# Swapping residues in an antibody against a Fibrobacter protein

The target is a Phage-Barnase-EndoU-ColicinE5/D-RelE-like nuclease domain-containing protein from Fibrobacter.

Target sequence, possibly a single domain: MSKTNSGLFNTNPLSPIAKKAFIQELRNRGEKFNEEKIVFITKDATGQIIWLEKGNNLVGLEHIIQRHSEHFEKAFGFKQEQIPNFLENIISYGEIVSNRIIIKKGRKCFERKYKYNGKYYILAGIGSNGFVVSAYPTTK

Starting antibody Fv, numbered sequentially along each chain: VH: EVQLVESGGGLVQPGGSLRLSCAASGYTISDVDMNWVRQAPGKGLEWVGMINDGRLFKRYNQKFKDRFTISVDKSKNTLYLQMNSLRAEDTAVYYCARGNPEYYRLNLAYWGQGTLVTVSS VL: DIQMTQSPSSLSASVGDRVTITCRASKTVRDNLAWYQQKPGKAPKLLIYSASSLQSGVPSRFSGSGSGTDFTLTISSLQPEDFATYYCQQDLNRRATFGQGTKVEIK

Predicted structure:
Amino acid sequence: MSKTNSGLFNTNPLSPIAKKAFIQELRNRGEKFNEEKIVFITKDATGQIIWLEKGNNLVGLEHIIQRHSEHFEKAFGFKQEQIPNFLENIISYGEIVSNRIIIKKGRKCFERKYKYNGKYYILAGIGSNGFVVSAYPTTK
Amino acid sequence: EVQLVESGGGLVQPGGSLRLSCAASGYTISDVDMNWVRQAPGKGLEWVGMINDGRLFKRYNQKFKDRFTISVDKSKNTLYLQMNSLRAEDTAVYYCARGNPEYYRLNLAYWGQGTLVTVSS
Amino acid sequence: DIQMTQSPSSLSASVGDRVTITCRASKTVRDNLAWYQQKPGKAPKLLIYSASSLQSGVPSRFSGSGSGTDFTLTISSLQPEDFATYYCQQDLNRRATFGQGTKVEIK
């Protein structure tokens, strides 16, 4: 039994009350999202609501797995199925060490680097509305 | 039904060490964000740090990170604050406090009664 | 580090008065702001979370407003039990910082 990785992937489900409140905030802002396909919804260190959907080959969890699952395994030793819970943890609890604002086709987007437990770093592509486009391991 | 009881405070000399305990009941302490907050006599509140043991996550006020360590013993459902190299300015009542997990925020909704640490020659 | 500055440091008021306490953050905390009440010898009590949400069991005469850097706690009609010290607290990035406190005194 390995204790070293269990906490990295241990997520207590967001309470029904908190999840409903975050979803209602997205609705109040007029955001489009697929509630049935939400993998997680949380707040990061900026206080912004951030959510990951199952997505497709271009955005979201499916994109992350298709493009970066080997990268997570090589860099952190994670299995593919551990990635969603790890991302929820690092986005929810991680320190933001950089937040580059970029403009794509007139839209504001973020390249946001998260640090978790002193040694895990990811770079996340986040739409201005808080939608997770992609995420992958990176360096300090 | 949530209860938090601090203990382990007392008189200690400068340079000494002390471990505070916070026994939790009504919930599993490793499932939530737990905090230490202190208050010097006649002064305001000062956040010391937090731990979410189940997520292997800790964060400290930078002022204390080299001298104070927060930990959990989940078999005893107890939060600890290990304080080393104590100074007179560490004299305070130390509170443990828990967020409200229903709202996913570090809103300190539950507090213990506090335990007094006095650092004096 | 985000500093929280409360104003005023103390005030005197009568029962029935409208009391306003302000809190300023050194940089934006969005809506990640809480208010606490503390009476001598007691632990703090949470009043307001997320800038404006009332904690369960707190009387409706308490309200919070603001976002970003400037926040206000209002007591619409001060009651005898409301004489206490009030603290704001930001909780952005799971790193709390308290304001220095505002003492509300009788008279």

All structures and changes in binding here come from prediction, not measurement.

## Variant 1

What does heavy-chain R55→Y + Y104→W do to the starting design?

Prediction: It is far inferior by the score. Heavy-chain R55 originally hydrogen-bonds to target N89 and Y116 and rests against Y93, while heavy-chain Y104 touches target L14 and F22 and hydrogen-bonds to T42 and S92. The variant has no reliable pose, so disruption of these bonds is only an inference.

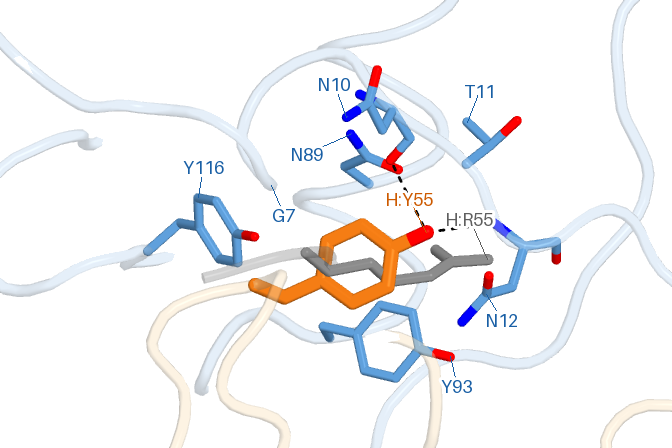
Heavy-chain R55→Y, old side chain gray and new orange, with target residues including N89, Y93 and Y116 in blue. The close-ups each come from a single predicted structure, whose polar contacts are dashed; the text goes by what most predictions agree on, which may be fewer bonds.

## Variant 2

How does heavy-chain L56→Y + light-chain N93→H fare?

Prediction: By the score, it is far inferior to the start. Heavy-chain L56 lies against target G7, and light-chain N93 against target A45. The new rings may crowd these spots, but their placement is too uncertain to tell.

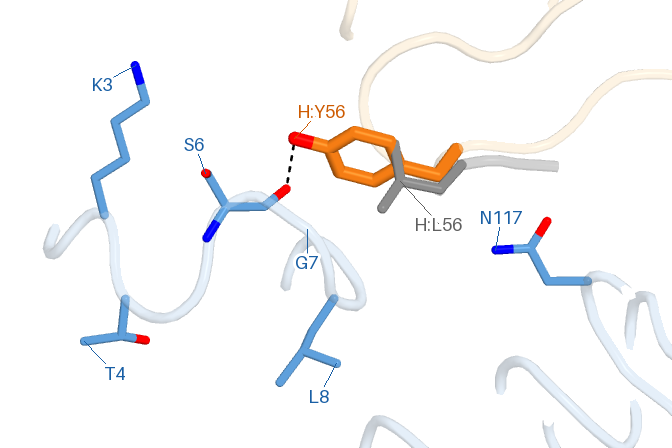
Heavy-chain L56→Y with target S6, G7 and L8.

## Variant 3

What follows from heavy-chain N52→S + light-chain N32→G?

Prediction: The start is far superior by the score. There, heavy-chain N52 touches and hydrogen-bonds to target Y93, while light-chain N32 only grazes target K43, T46 and G47. Serine may be too short to reach Y93, and glycine may loosen its loop, though no dependable pose confirms either idea.

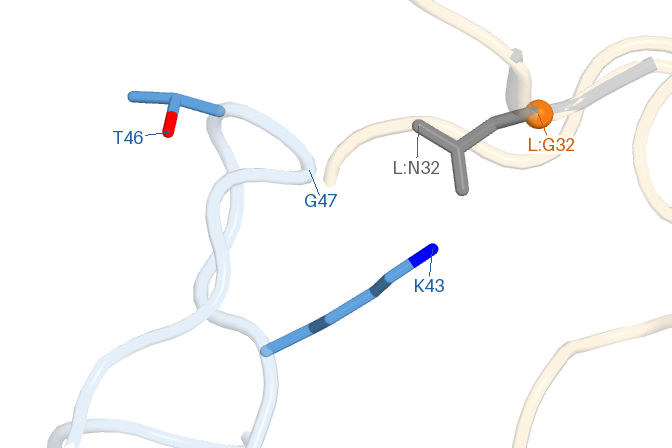
Light-chain N32→G laid onto the earlier pose, with target K43, T46 and G47.

## Variant 4

How does heavy-chain D33→G + R105→I compare with the start?

Prediction: It is inferior by the score, and by a wide margin. Isoleucine removes a positive charge near target K43, which might seem helpful, but glycine deletes a side chain that hydrogen-bonds to target Y93. The new contacts are uncertain, and the two effects cannot be separated.

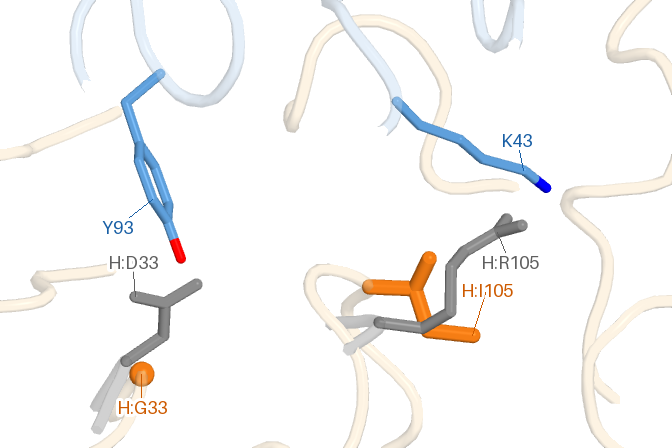
Heavy-chain D33→G + R105→I with target K43 and Y93.

## Variant 5

What happens with heavy-chain R105→K + light-chain R30→L?

Prediction: This pair is far inferior to the start by the score. Lysine keeps the positive charge that sits near target K43. Leucine replaces an arginine that hydrogen-bonds to the target's T46 backbone and touches G47 and Q48. Its side chain cannot make that bond, which may help explain why no convincing pose emerges.

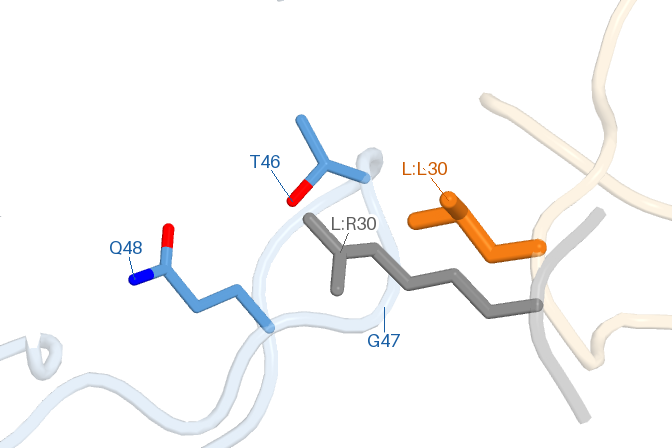
Light-chain R30→L with target T46, G47 and Q48.

## Variant 6

Where does heavy-chain L56→N + light-chain L92→Y stand?

Prediction: It is far superior to the start by the score, and both swaps carry forward. Heavy-chain N56 touches target G7 as leucine does. Light-chain Y92 keeps the contact with target T46 but gives up A45.

Nearby, light-chain R30 settles against target T46, light-chain N32 gains a hydrogen bond to that residue's backbone, and light-chain N93 meets target E95. The heavy chain loses contacts with target N10, S15 and I17. A closer light-chain fit around T46 may outweigh those losses, though neither swap can be credited alone.

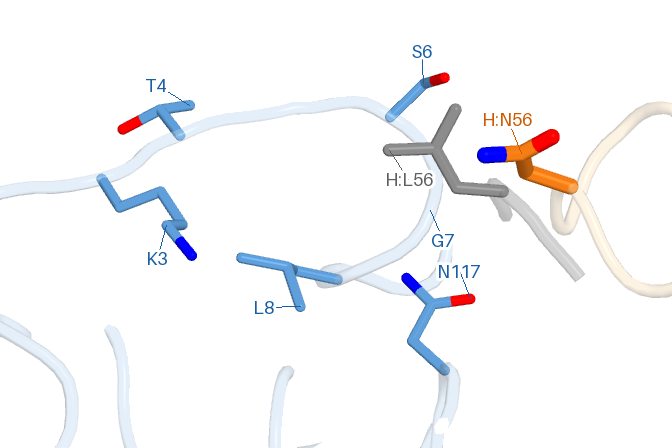
Heavy-chain L56→N with target S6, G7 and L8.

## Variant 7

What does heavy-chain N56→R + light-chain N32→E do to the best design so far?

Prediction: The result is far inferior by the score. In variant 6, heavy-chain N56 touches target G7 and light-chain N32 hydrogen-bonds to the target's T46 backbone. Longer, charged side chains may fit poorly here, and glutamate lacks asparagine's hydrogen-bond donor. The variant cannot be placed with confidence.

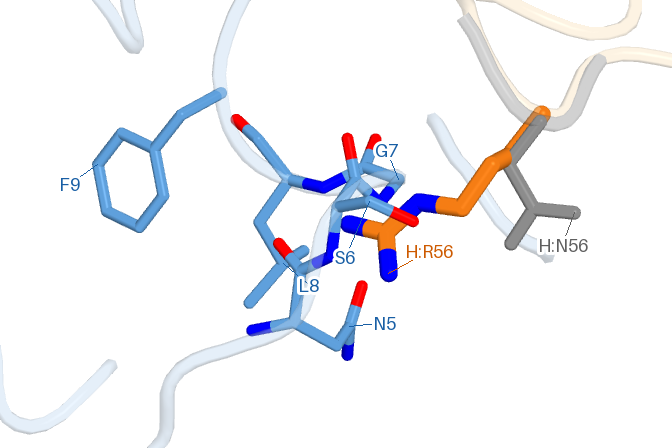
Heavy-chain N56→R laid onto the earlier pose, with target S6, G7 and L8.

## Variant 8

How does heavy-chain Y104→L + light-chain R94→W fare?

Prediction: It is about level by the score, so variant 6 stays. Heavy-chain Y104 contacts target L14, F22, K43, S92 and Y93, whereas leucine only brushes F22 and K43. Light-chain W94 preserves arginine's contacts with target Y93 and the S92 backbone, and adds A45. Light-chain N93 shifts from target E95 to A45, and heavy-chain N56 leaves target G7. Gains and losses may cancel.

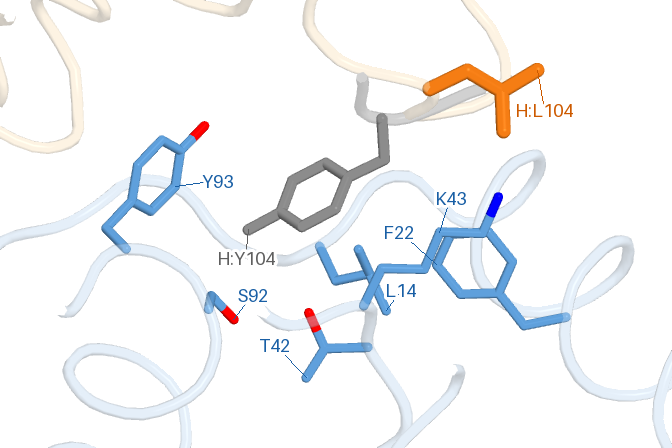
Heavy-chain Y104→L with target L14, F22 and K43.

## Variant 9

What comes of heavy-chain Y104→F + R105→Y?

Prediction: By the score, it is far inferior to variant 6. Phenylalanine keeps the ring that lies against target L14 and F22, dropping only the hydroxyl. Tyrosine replaces an arginine that touches target K43 despite their like charges. No trustworthy pose results, and the old contacts do not explain so large a drop.

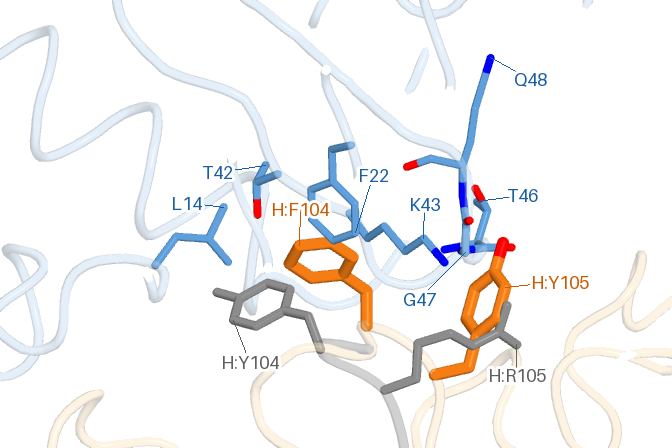
Heavy-chain Y104→F + R105→Y laid onto the earlier pose, with target L14, F22 and K43.

## Variant 10

How does heavy-chain Y104→Q + light-chain R30→N compare with variant 6?

Prediction: It is superior by the score, and both swaps join the best design so far. Heavy-chain Q104 gives up tyrosine's contacts with target K43, S92 and Y93, keeps L14 and F22, and adds a hydrogen bond to T42. Light-chain N30 retains the bond to the target's T46 backbone without arginine's packing against T46 and Q48.

Glutamine may suit this mixed patch because its methylene groups can meet nonpolar residues while its amide reaches a polar partner. Either swap, however, could supply the gain.

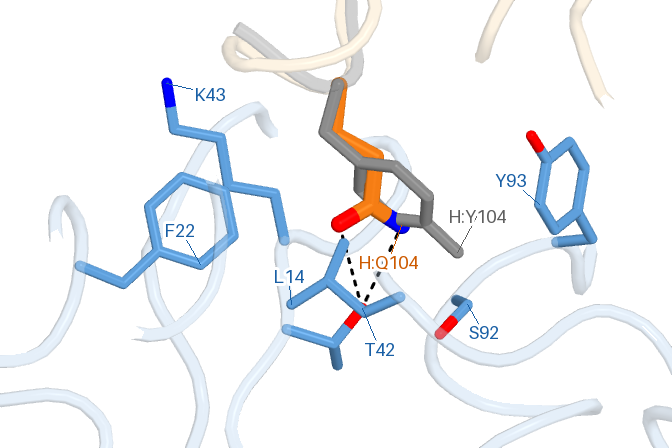
Heavy-chain Y104→Q with target L14, F22 and T42.

## Variant 11

What is the effect of heavy-chain N52→H + light-chain D31→K?

Prediction: The variant is inferior to variant 10 by the score. Heavy-chain H52 still touches target Y93 but lacks asparagine's hydrogen bond, a plausible cost even though heavy-chain F57 gains contact with target Y116. Light-chain position 31 has no consistent target partner before or after.

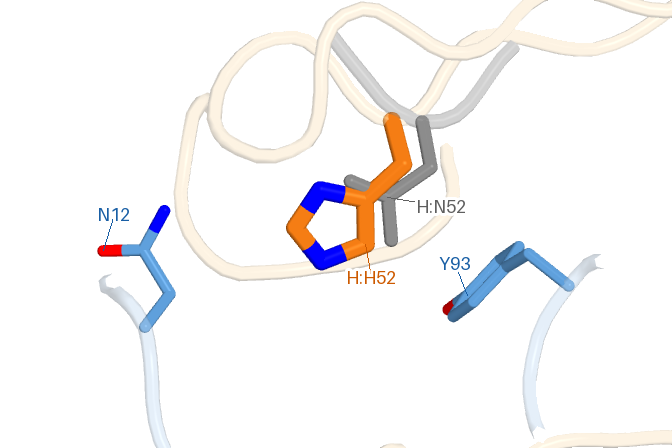
Heavy-chain N52→H with target N12 and Y93.

## Variant 12

What about heavy-chain N52→H + F57→G?

Prediction: Variant 10 is far superior by the score. Both original residues contact target Y93, and the new arrangement is unresolved. Variant 11 carries the same histidine with a smaller setback, suggesting that removing the heavy-chain F57 ring does additional harm.

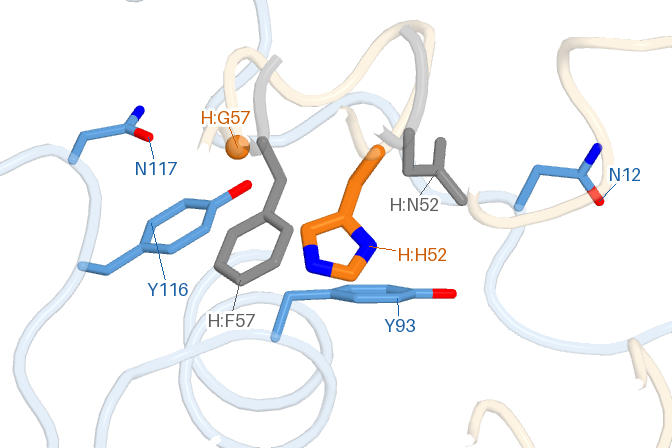
Heavy-chain N52→H + F57→G with target N12, Y93 and Y116.

## Variant 13

Where does heavy-chain D33→F + R59→H stand?

Prediction: By the score, it is inferior to variant 10. Heavy-chain F33 touches target Y93 without aspartate's hydrogen bond. Heavy-chain N52 loses target Y93 altogether, and heavy-chain R55 loses target N10. Heavy-chain position 59 stays at the fringe.

Light-chain R94 gains contact with target A45, and light-chain R95 forms a salt bridge with target E95, but these apparently cannot replace the bonds to Y93.

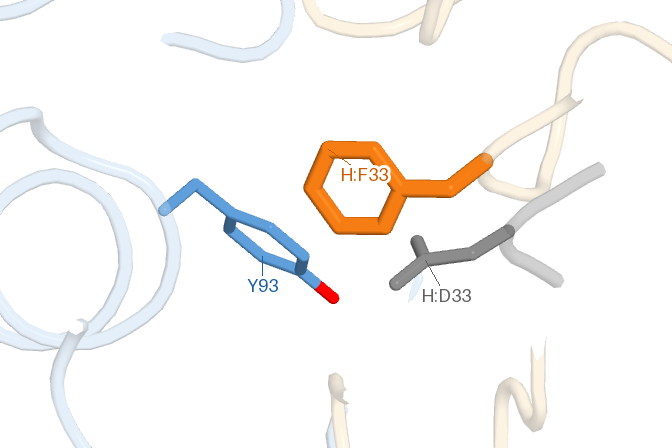
Heavy-chain D33→F with target Y93.

## Variant 14

What follows from heavy-chain R55→V + light-chain N30→H?

Prediction: This variant is far inferior to variant 10 by the score. Heavy-chain R55 forms a salt bridge with target E88, hydrogen-bonds to N12, N89 and Y116, and touches N10 and Y93. Short, nonpolar valine is unlikely to sustain that network. Histidine may also disturb the bond from light-chain N30 to target T46, though there is no reliable pose to check.

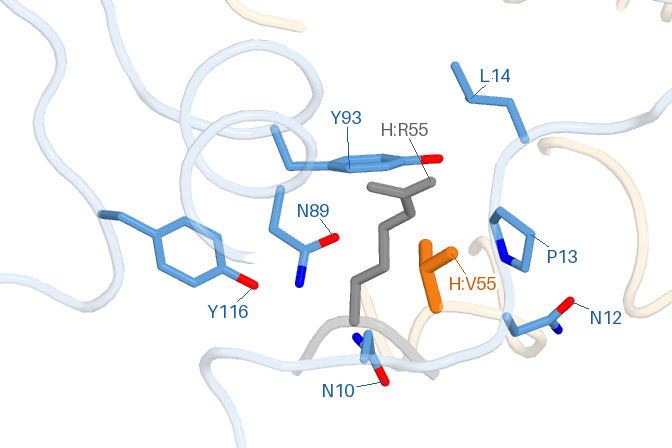
Heavy-chain R55→V with target N12, N89, Y93 and Y116.

## Variant 15

How does heavy-chain N56→E + F57→L fare?

Prediction: It is inferior to variant 10 by the score. Heavy-chain E56 trades contact with target G7 for a hydrogen bond to N117. Heavy-chain L57 still touches target Y93, but heavy-chain D33 and N52 both lose their hydrogen bonds to it. The cost may therefore arise at residues that are not swapped.

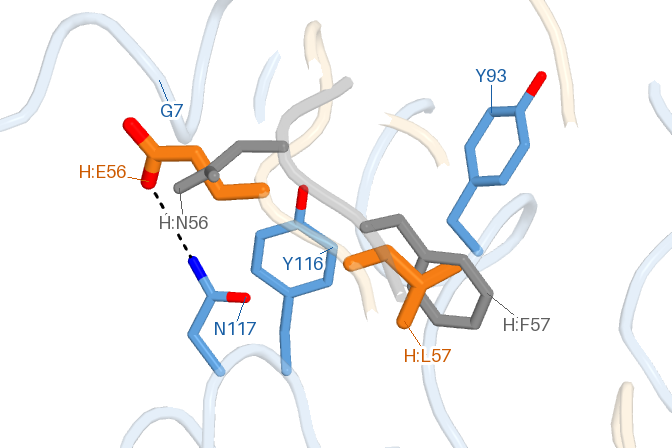
Heavy-chain N56→E + F57→L with target G7, Y93 and N117.

## What the predictions favor

The best design overall is variant 10, far superior to the start by the score. It carries heavy-chain L56→N + Y104→Q and light-chain R30→N + L92→Y, and its interface is modelled with moderate confidence.

Final sequence: VH: EVQLVESGGGLVQPGGSLRLSCAASGYTISDVDMNWVRQAPGKGLEWVGMINDGRNFKRYNQKFKDRFTISVDKSKNTLYLQMNSLRAEDTAVYYCARGNPEYQRLNLAYWGQGTLVTVSS VL: DIQMTQSPSSLSASVGDRVTITCRASKTVNDNLAWYQQKPGKAPKLLIYSASSLQSGVPSRFSGSGSGTDFTLTISSLQPEDFATYYCQQDYNRRATFGQGTKVEIK

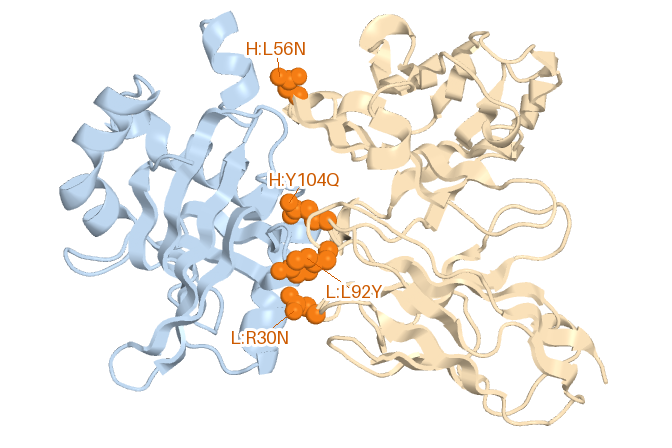
The final complex, target pale blue and binder pale orange, with side chains that differ from the start as orange spheres.

The predictions favor surrounding target Y93 with short hydrogen-bonding side chains at heavy-chain 33 and 52, an aromatic ring at 57, and arginine at 55, which also reaches target E88 and N89. Light-chain 94 contacts the same tyrosine as either arginine or tryptophan.

Around target T46, they favor asparagines at light-chain 30 and 32 to bond with the backbone, and tyrosine at light-chain 92 for packing. They also favor glutamine at heavy-chain 104, spanning target L14, F22 and T42, and a compact, neutral asparagine at heavy-chain 56 beside target G7.

Predicted binding suffers in variants that lose hydrogen bonds to target Y93, replace heavy-chain R55 or R105, or put a bulky or charged residue at heavy-chain 56. Because every swap comes paired with another, each single-position preference remains an inference.